# Designing a minibinder against Cmr5

The target is the CRISPR type III-B/RAMP module-associated protein Cmr5 from a Clostridiales bacterium.

Target sequence: MTAGEAGTKKRRLTRTQRRAETAWSKVLAVRDRGRRGEPADYKVLAKRFPALLHGSGLCQAVAFVQKKAQDKAVFRTYLEDLAAVMGLDDRAALEEKSRRAPLGSYLRLSREALEAATWLCRYSEALLPDDSAGSGGGDGP

Starting binder: NEEVEELEEELEEAFEEFVEEVEGGEIYREEFEEELRILVEMFASGRLTRDEVRKMAKSILEYYRSLLN

Modelled complex:
């Protein structure tokens, strides 16, 4: 009854369930608490990030978002959310590991990042508005 | 309830169409069933609407397709 008691029943949260629930919570927070334009910006990034991982790898994909995050906090929020869905402590842990992990850990980390990014993408597509007009950049709604 | 069962059946049918359309798609049956269970629970609890679940299921199946191409 001691070690391993968690997760033994049928209704235990799987890794997939935990990721799905965490991603939902994070995207919902962006929708509900995001400043004008932020939900749409987040959605664009969330839809793009899986392709960045496939095309450029984890280190480059994270660096791309870090560069974008210099101007907009919502892109920092994306990296924090990605780290949280991956089960990492915070954005800094994700950033450090993406640069420094040994090859085997890096490949596992990259697969974990892709799975997390895919859930964030799914929820972003379902819950966040499309911003064809750039809701924060135009004349108004 | 009946709305939940109808949505669940709809998503199962979507997976069967995916398997018929995409060679090798059957390997994702167990994974889809787990993800379907999550979506249905979120619908039943009011965290997602029916349309949101449909979009997510479509996104899930499109993702599986991309892995097989």
């Amino acid at each position: 009854m001691t070690a391993g008691e968690a997760g033994t029943k049928k209704r235990r949260l799987t890794r997939t369930q935990r990721r799905a629930e965490t991603a939902w919570s994070k995207v919902l927070a962006v929708r509900d608490r995001g400043r004008r334009g932020e939900p749409a910006d987040y959605k664009v990034l969330a839809k793009r990030f899986p392709a960045l991982l496939h095309g450029s790898g984890l280190c480059q994909a994270v660096a791309f978002v870090q560069k974008k995050a210099q101007d907009k906090a919502v892109f920092r929020t994306y990296l924090e959310d990605l780290a949280a869905v991956m089960g990492l402590d915070d954005r800094a842990a994700l950033e450090e590991k993406s640069r420094r992990a040994p090859l085997g850990s890096y490949l596992r980390l990259s697969r974990e990042a892709l799975e997390a990014a895919t859930w964030l993408c799914r929820y972003s597509e379902a819950l966040l508005p499309d911003d064809s007009a750039g809701s924060g950049g135009g004349d108004g709604p | 309830n009946e709305e939940v069962e109808e949505l669940e059946e709809e998503l199962e049918e979507a997976f069967e169409e995916f398997v018929e359309e995409v060679e090798g798609g059957e390997i994702y049956r167990e994974e889809f069933e787990e993800e379907l269970r999550i979506l249905v629970e979120m619908f039943a609890s009011g965290r997602l609407t029916r349309d949101e679940v449909r979009k997510m299921a479509k996104s899930i199946l499109e993702y599986y397709r991309s892995l097989l191409n």

All structures and binding changes here are a model's predictions, not measurements.

## 1. M56I

Problem: How does M56I rate as a change to the starting binder?

Solution: Most likely harmful to predicted binding. M56, on binder helix 3, lies against target W119, R122, Y123 and A126. With isoleucine, the model cannot place the binder reliably. A shorter, branched side chain may fit this patch less well than flexible methionine.

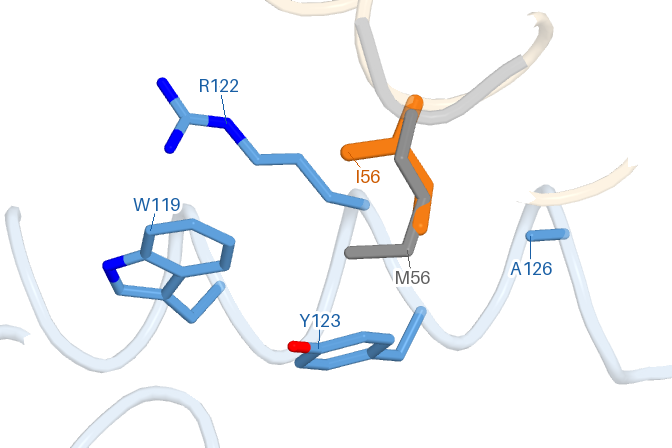
M56I beside target W119, R122, Y123 and A126, with the old side chain gray, the new one orange and target residues blue. Dashes in these pictures mark polar contacts in a single prediction; a bond that most other predictions lack is treated as absent in the text.

## 2. R47M, E52D, M56F

Problem: Is the R47M, E52D, M56F mutant a gain, a loss or neutral?

Solution: A predicted loss. In the parent, loop residue R47 forms a salt bridge with target E21 and both packs against and hydrogen-bonds to target W24. E52, on binder helix 3, touches target A126 and L127. The mutant removes the arginine's charge, shortens the acid and puts a rigid ring at 56. Its placement is uncertain, and no single substitution can be blamed.

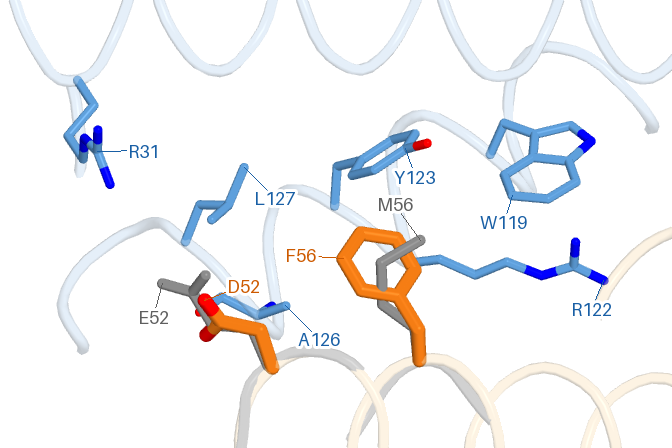
M56F and E52D overlaid on the parent's pose, near target W119, R122, Y123, A126 and L127.

## 3. E13R, I60M, S66Y

Problem: Would you call E13R, I60M and S66Y together a gain or a loss?

Solution: Seemingly a gain in modelled binding, so this mutant becomes the parent. On binder helix 3, Y66 reaches target H54, where serine had no lasting contact, and M60 rests on target R122 as isoleucine did. Binder position 13, on helix 1, has no steady partner either way, and R47 loses its backbone hydrogen bond to target W24. The new aromatic contact is a plausible cause, but it is not tested alone.

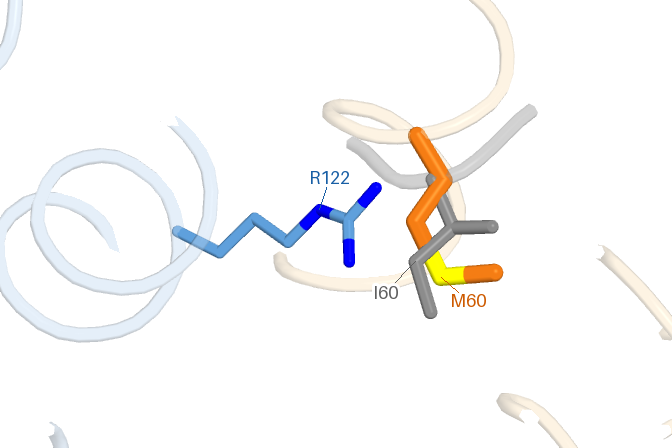
I60M beside target R122.

## 4. E35D

Problem: Is E35D worth making?

Solution: Probably not; binding is predicted to fall sharply. E35, on binder helix 2, lies against target W119 and forms a salt bridge with R122. Aspartate keeps the charge but is one carbon shorter, and no dependable complex emerges. Reach seems to matter here.

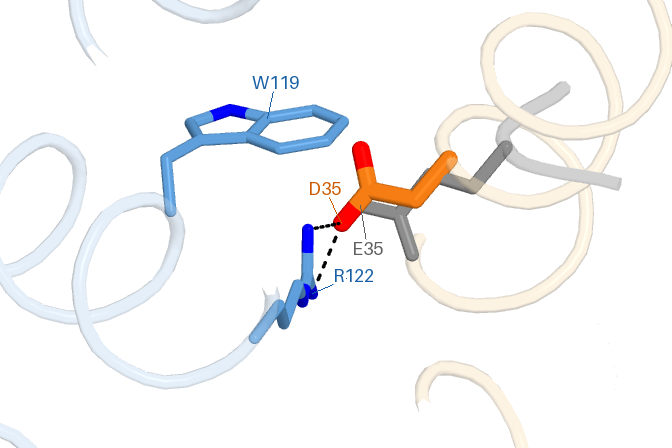
E35D beside target W119 and R122.

## 5. E35Y, K55F, Y63L

Problem: How do E35Y, K55F and Y63L rate as a set?

Solution: Very harmful, the model predicts. Besides E35 and its salt bridge, the set replaces two helix 3 residues: K55, which touches target A126, and Y63, which hydrogen-bonds to target H54 and leans on L114 and T118. The mutant has no clear docking position, so the effects cannot be separated.

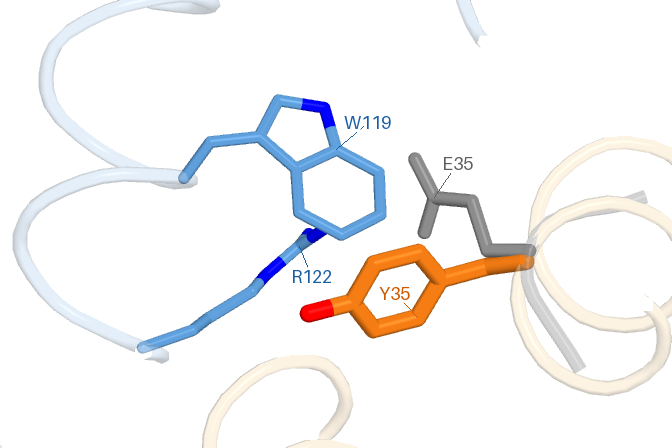
E35Y overlaid on the parent's pose, near target W119 and R122.

## 6. M60E

Problem: Gain, loss or neutral for M60E?

Solution: A large predicted loss. Binder M60 lies against target R122, so an acid might seem a natural partner, yet the model finds no convincing arrangement. Perhaps the site prefers nonpolar packing along the arginine, whose charge is already paired with binder E35.

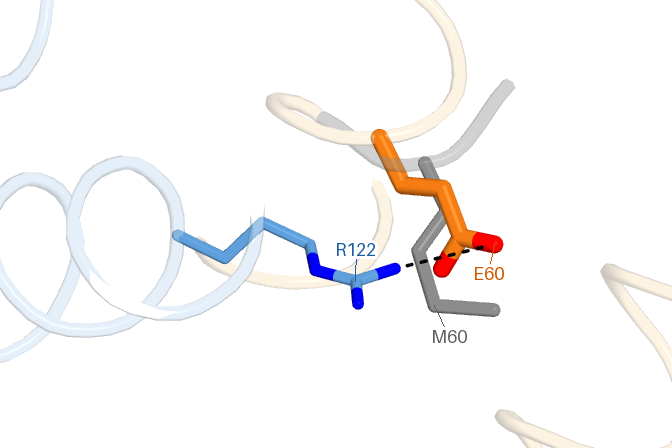
M60E beside target R122.

## 7. E52R

Problem: Would you expect E52R to help or hurt?

Solution: It seems to hurt predicted binding badly. The parent's E52 touches target A126 and L127, while the mutant cannot be positioned with confidence. Reversed charge or extra length could be responsible, but E52 has no salt bridge to lose, and its contacts leave the result unexplained.

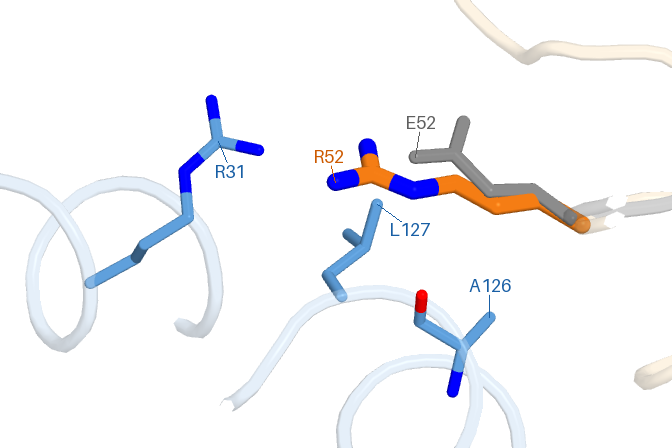
E52R overlaid on the parent's pose, near target R31, A126 and L127.

## 8. E34I, L48I, L67R

Problem: Are E34I, L48I and L67R worth a try?

Solution: Probably not; a steep drop in binding is expected. In the parent, E34 on helix 2 touches target L13, loop residue L48 grazes target W24 and L127, and L67 on helix 3 brushes target H54. The mutant's pose is unreliable, and these modest contacts do not reveal which substitution matters.

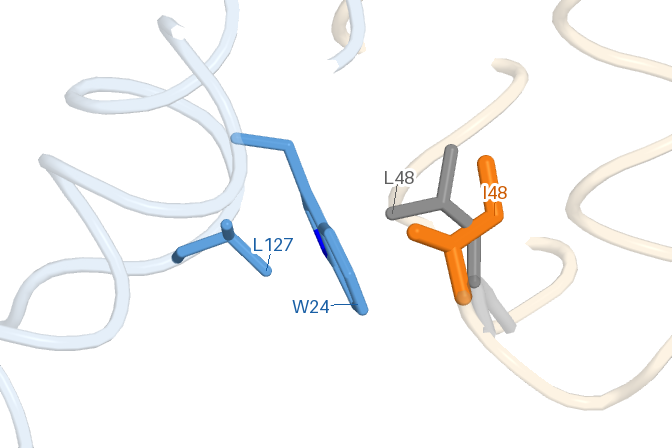
L48I overlaid on the parent's pose, near target W24 and L127.

## 9. Y63L

Problem: How does Y63L rate on its own?

Solution: Most likely very harmful to modelled binding. Leucine cannot make the tyrosine's hydrogen bond to target H54, and it offers less surface to target L114 and T118. No trustworthy complex results, which suggests that the site needs more than a nonpolar side chain.

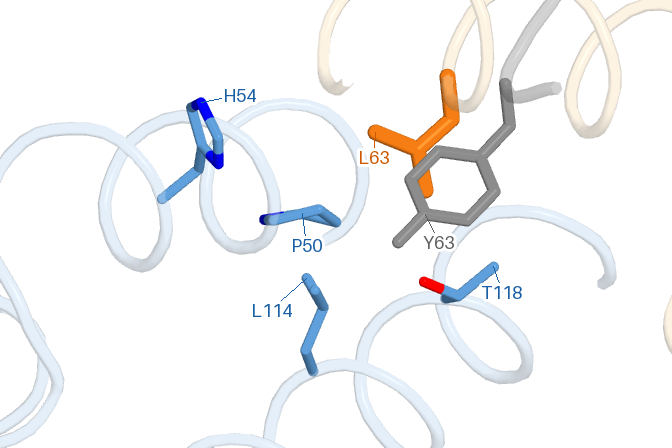
Y63L beside target P50, H54, L114 and T118.

## 10. E52W

Problem: Does E52W count as a gain, a loss or neutral?

Solution: A large predicted loss. Binder E52 touches the nonpolar target residues A126 and L127, yet tryptophan leaves the binder without a settled position. Mutants carrying aspartate or arginine here also fall behind, so glutamate's combination of length and charge may be what fits.

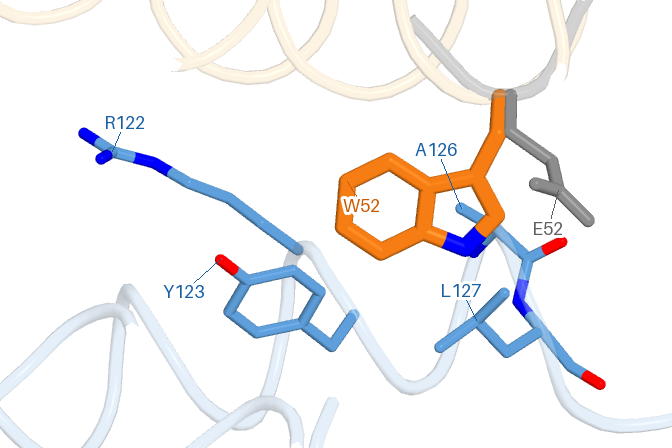
E52W overlaid on the parent's pose, near target R122, Y123, A126 and L127.

## 11. M42I

Problem: In your view, is M42I a gain or a loss?

Solution: Seemingly a heavy loss in predicted binding. M42, on binder helix 2, rests on target W24, while the mutant's docking is uncertain. Methionine often sits well on aromatic rings, and isoleucine, branched near the backbone, may lack the reach to do so.

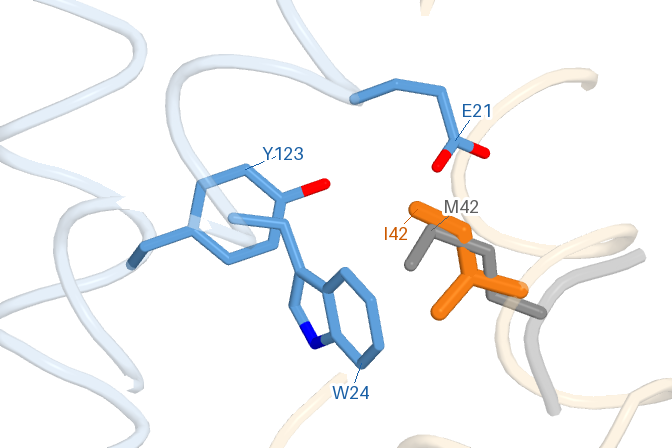
M42I beside target E21, W24 and Y123.

## 12. Y63W

Problem: Is Y63W worth making?

Solution: Probably, yes. A large gain in binding is predicted, and this mutant becomes the parent. W63 gives up the hydrogen bond to target H54 but spreads across target P50, A51, H54, L114 and T118. Given the leucine result, broad aromatic packing seems to matter more than that bond. Elsewhere, binder L39 now meets target W119, binder S59 meets target R122, and binder E62 comes near the like-charged target E125.

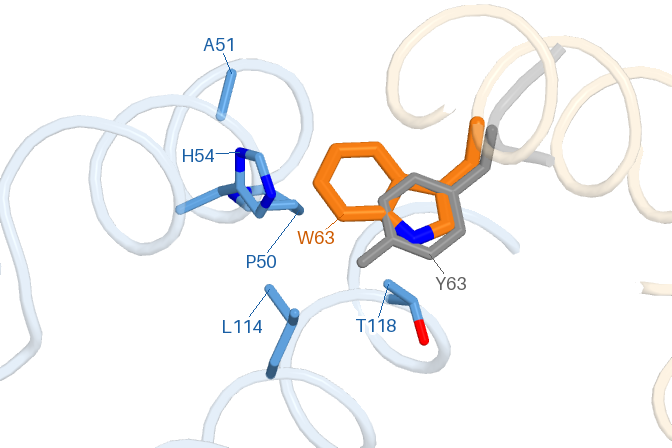
Y63W beside target P50, A51, H54, L114 and T118.

## 13. L39V

Problem: How does L39V rate?

Solution: Most likely beneficial to predicted binding, and it is carried forward. On binder helix 2, valine touches target W119 just as leucine did, while binder M56 loses contact with target A126. The smaller side chain may let the helix settle more comfortably, but the contacts do not explain the gain.

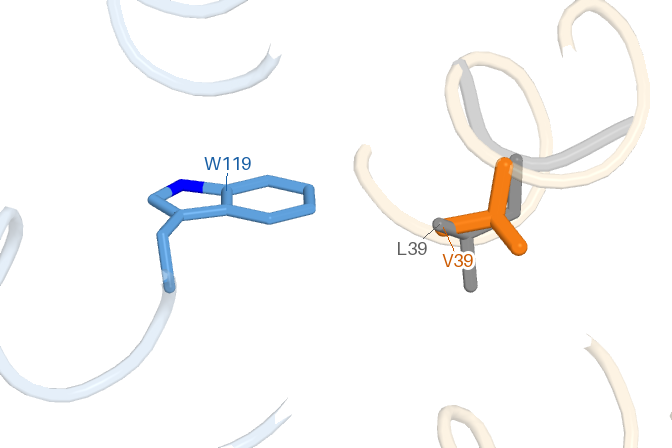
L39V beside target W119.

## 14. E31S, E35Y, I38V

Problem: Gain, loss or neutral for E31S, E35Y and I38V together?

Solution: A large predicted loss. All three sit on binder helix 2. Y35 touches target W119 and R122 but cannot form the salt bridge. V38 keeps target W119 but loses isoleucine's contacts with T16 and Q17, and S31 gives up a glancing contact with target R122. The missing salt bridge would fit the E35D result, though the other substitutions may contribute.

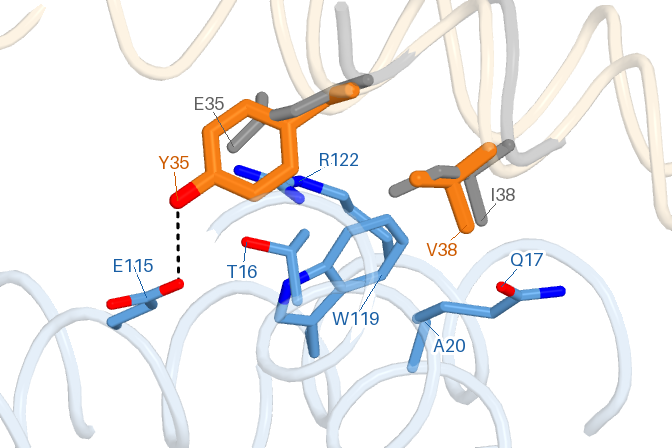
I38V and E35Y near target T16, Q17, W119 and R122.

## 15. L67S

Problem: Would you call L67S a gain or a loss?

Solution: Seemingly a loss in computed binding. In the current parent, L67 lies against target H54 near the end of binder helix 3. Serine only skims that histidine, probably because it is too small and polar to cover the ring.

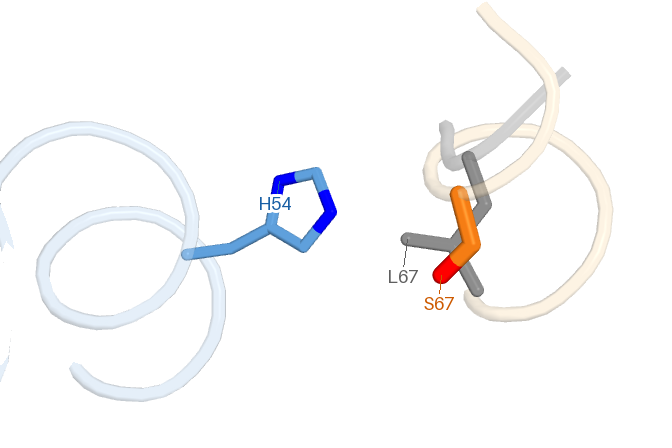
L67S beside target H54.

## 16. M60Q, W63Y, Y66S

Problem: Are M60Q, W63Y and Y66S worth making together?

Solution: Probably not; binding is predicted to fall sharply. Binder Q60 and Y63 gain hydrogen bonds to target R122 and H54 respectively, and binder S59 adds packing against target E125. However, Y63 loses the tryptophan's contacts with target P50, A51 and L114, and S66 lets go of target A51 and H54. The new polar contacts apparently cannot make up for the lost aromatic surface.

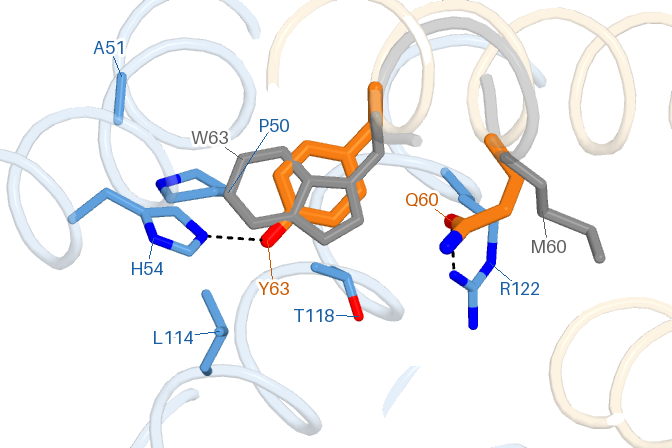
W63Y and M60Q near target P50, A51, H54, L114, T118 and R122.

## What Cmr5 wants from a binder

The best design carries E13R, L39V, I60M, Y63W and S66Y. It has a confidently modelled interface and is predicted to bind far better than the starting binder.

Final binder: NEEVEELEEELERAFEEFVEEVEGGEIYREEFEEELRIVVEMFASGRLTRDEVRKMAKSMLEWYRYLLN

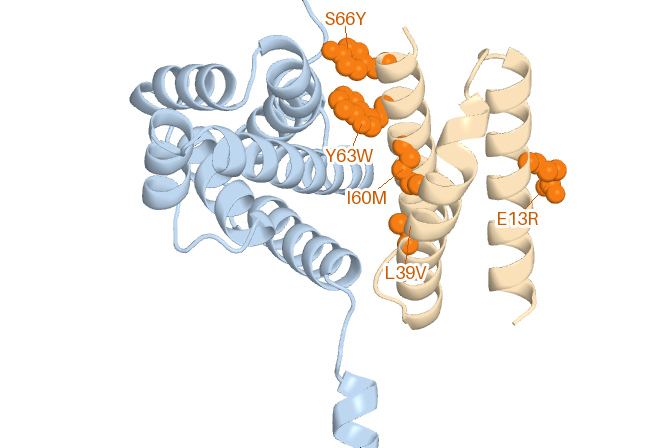
The final complex, with the target pale blue, the binder pale orange and the substituted side chains as orange spheres.

The predictions favor broad side chains toward the end of binder helix 3. The clearest case is tryptophan at 63, covering target P50, A51, L114 and T118, with binder Y66 and L67 alongside on target H54.

Around target W119 and R122, they favor glutamate at binder position 35 for the salt bridge, supported by nonpolar I38, V39, M56 and M60. Methionine suits position 42, against target W24 and Y123, and glutamate suits 52. Binder R47 retains a salt bridge to target E21, though like I38 and Y66 it is never tested alone.

They disfavor shortening the acid at 35, replacing methionine with isoleucine at 42 or 56, putting arginine or tryptophan at 52, adding an acid at 60, and shrinking the side chains at 63 or 67.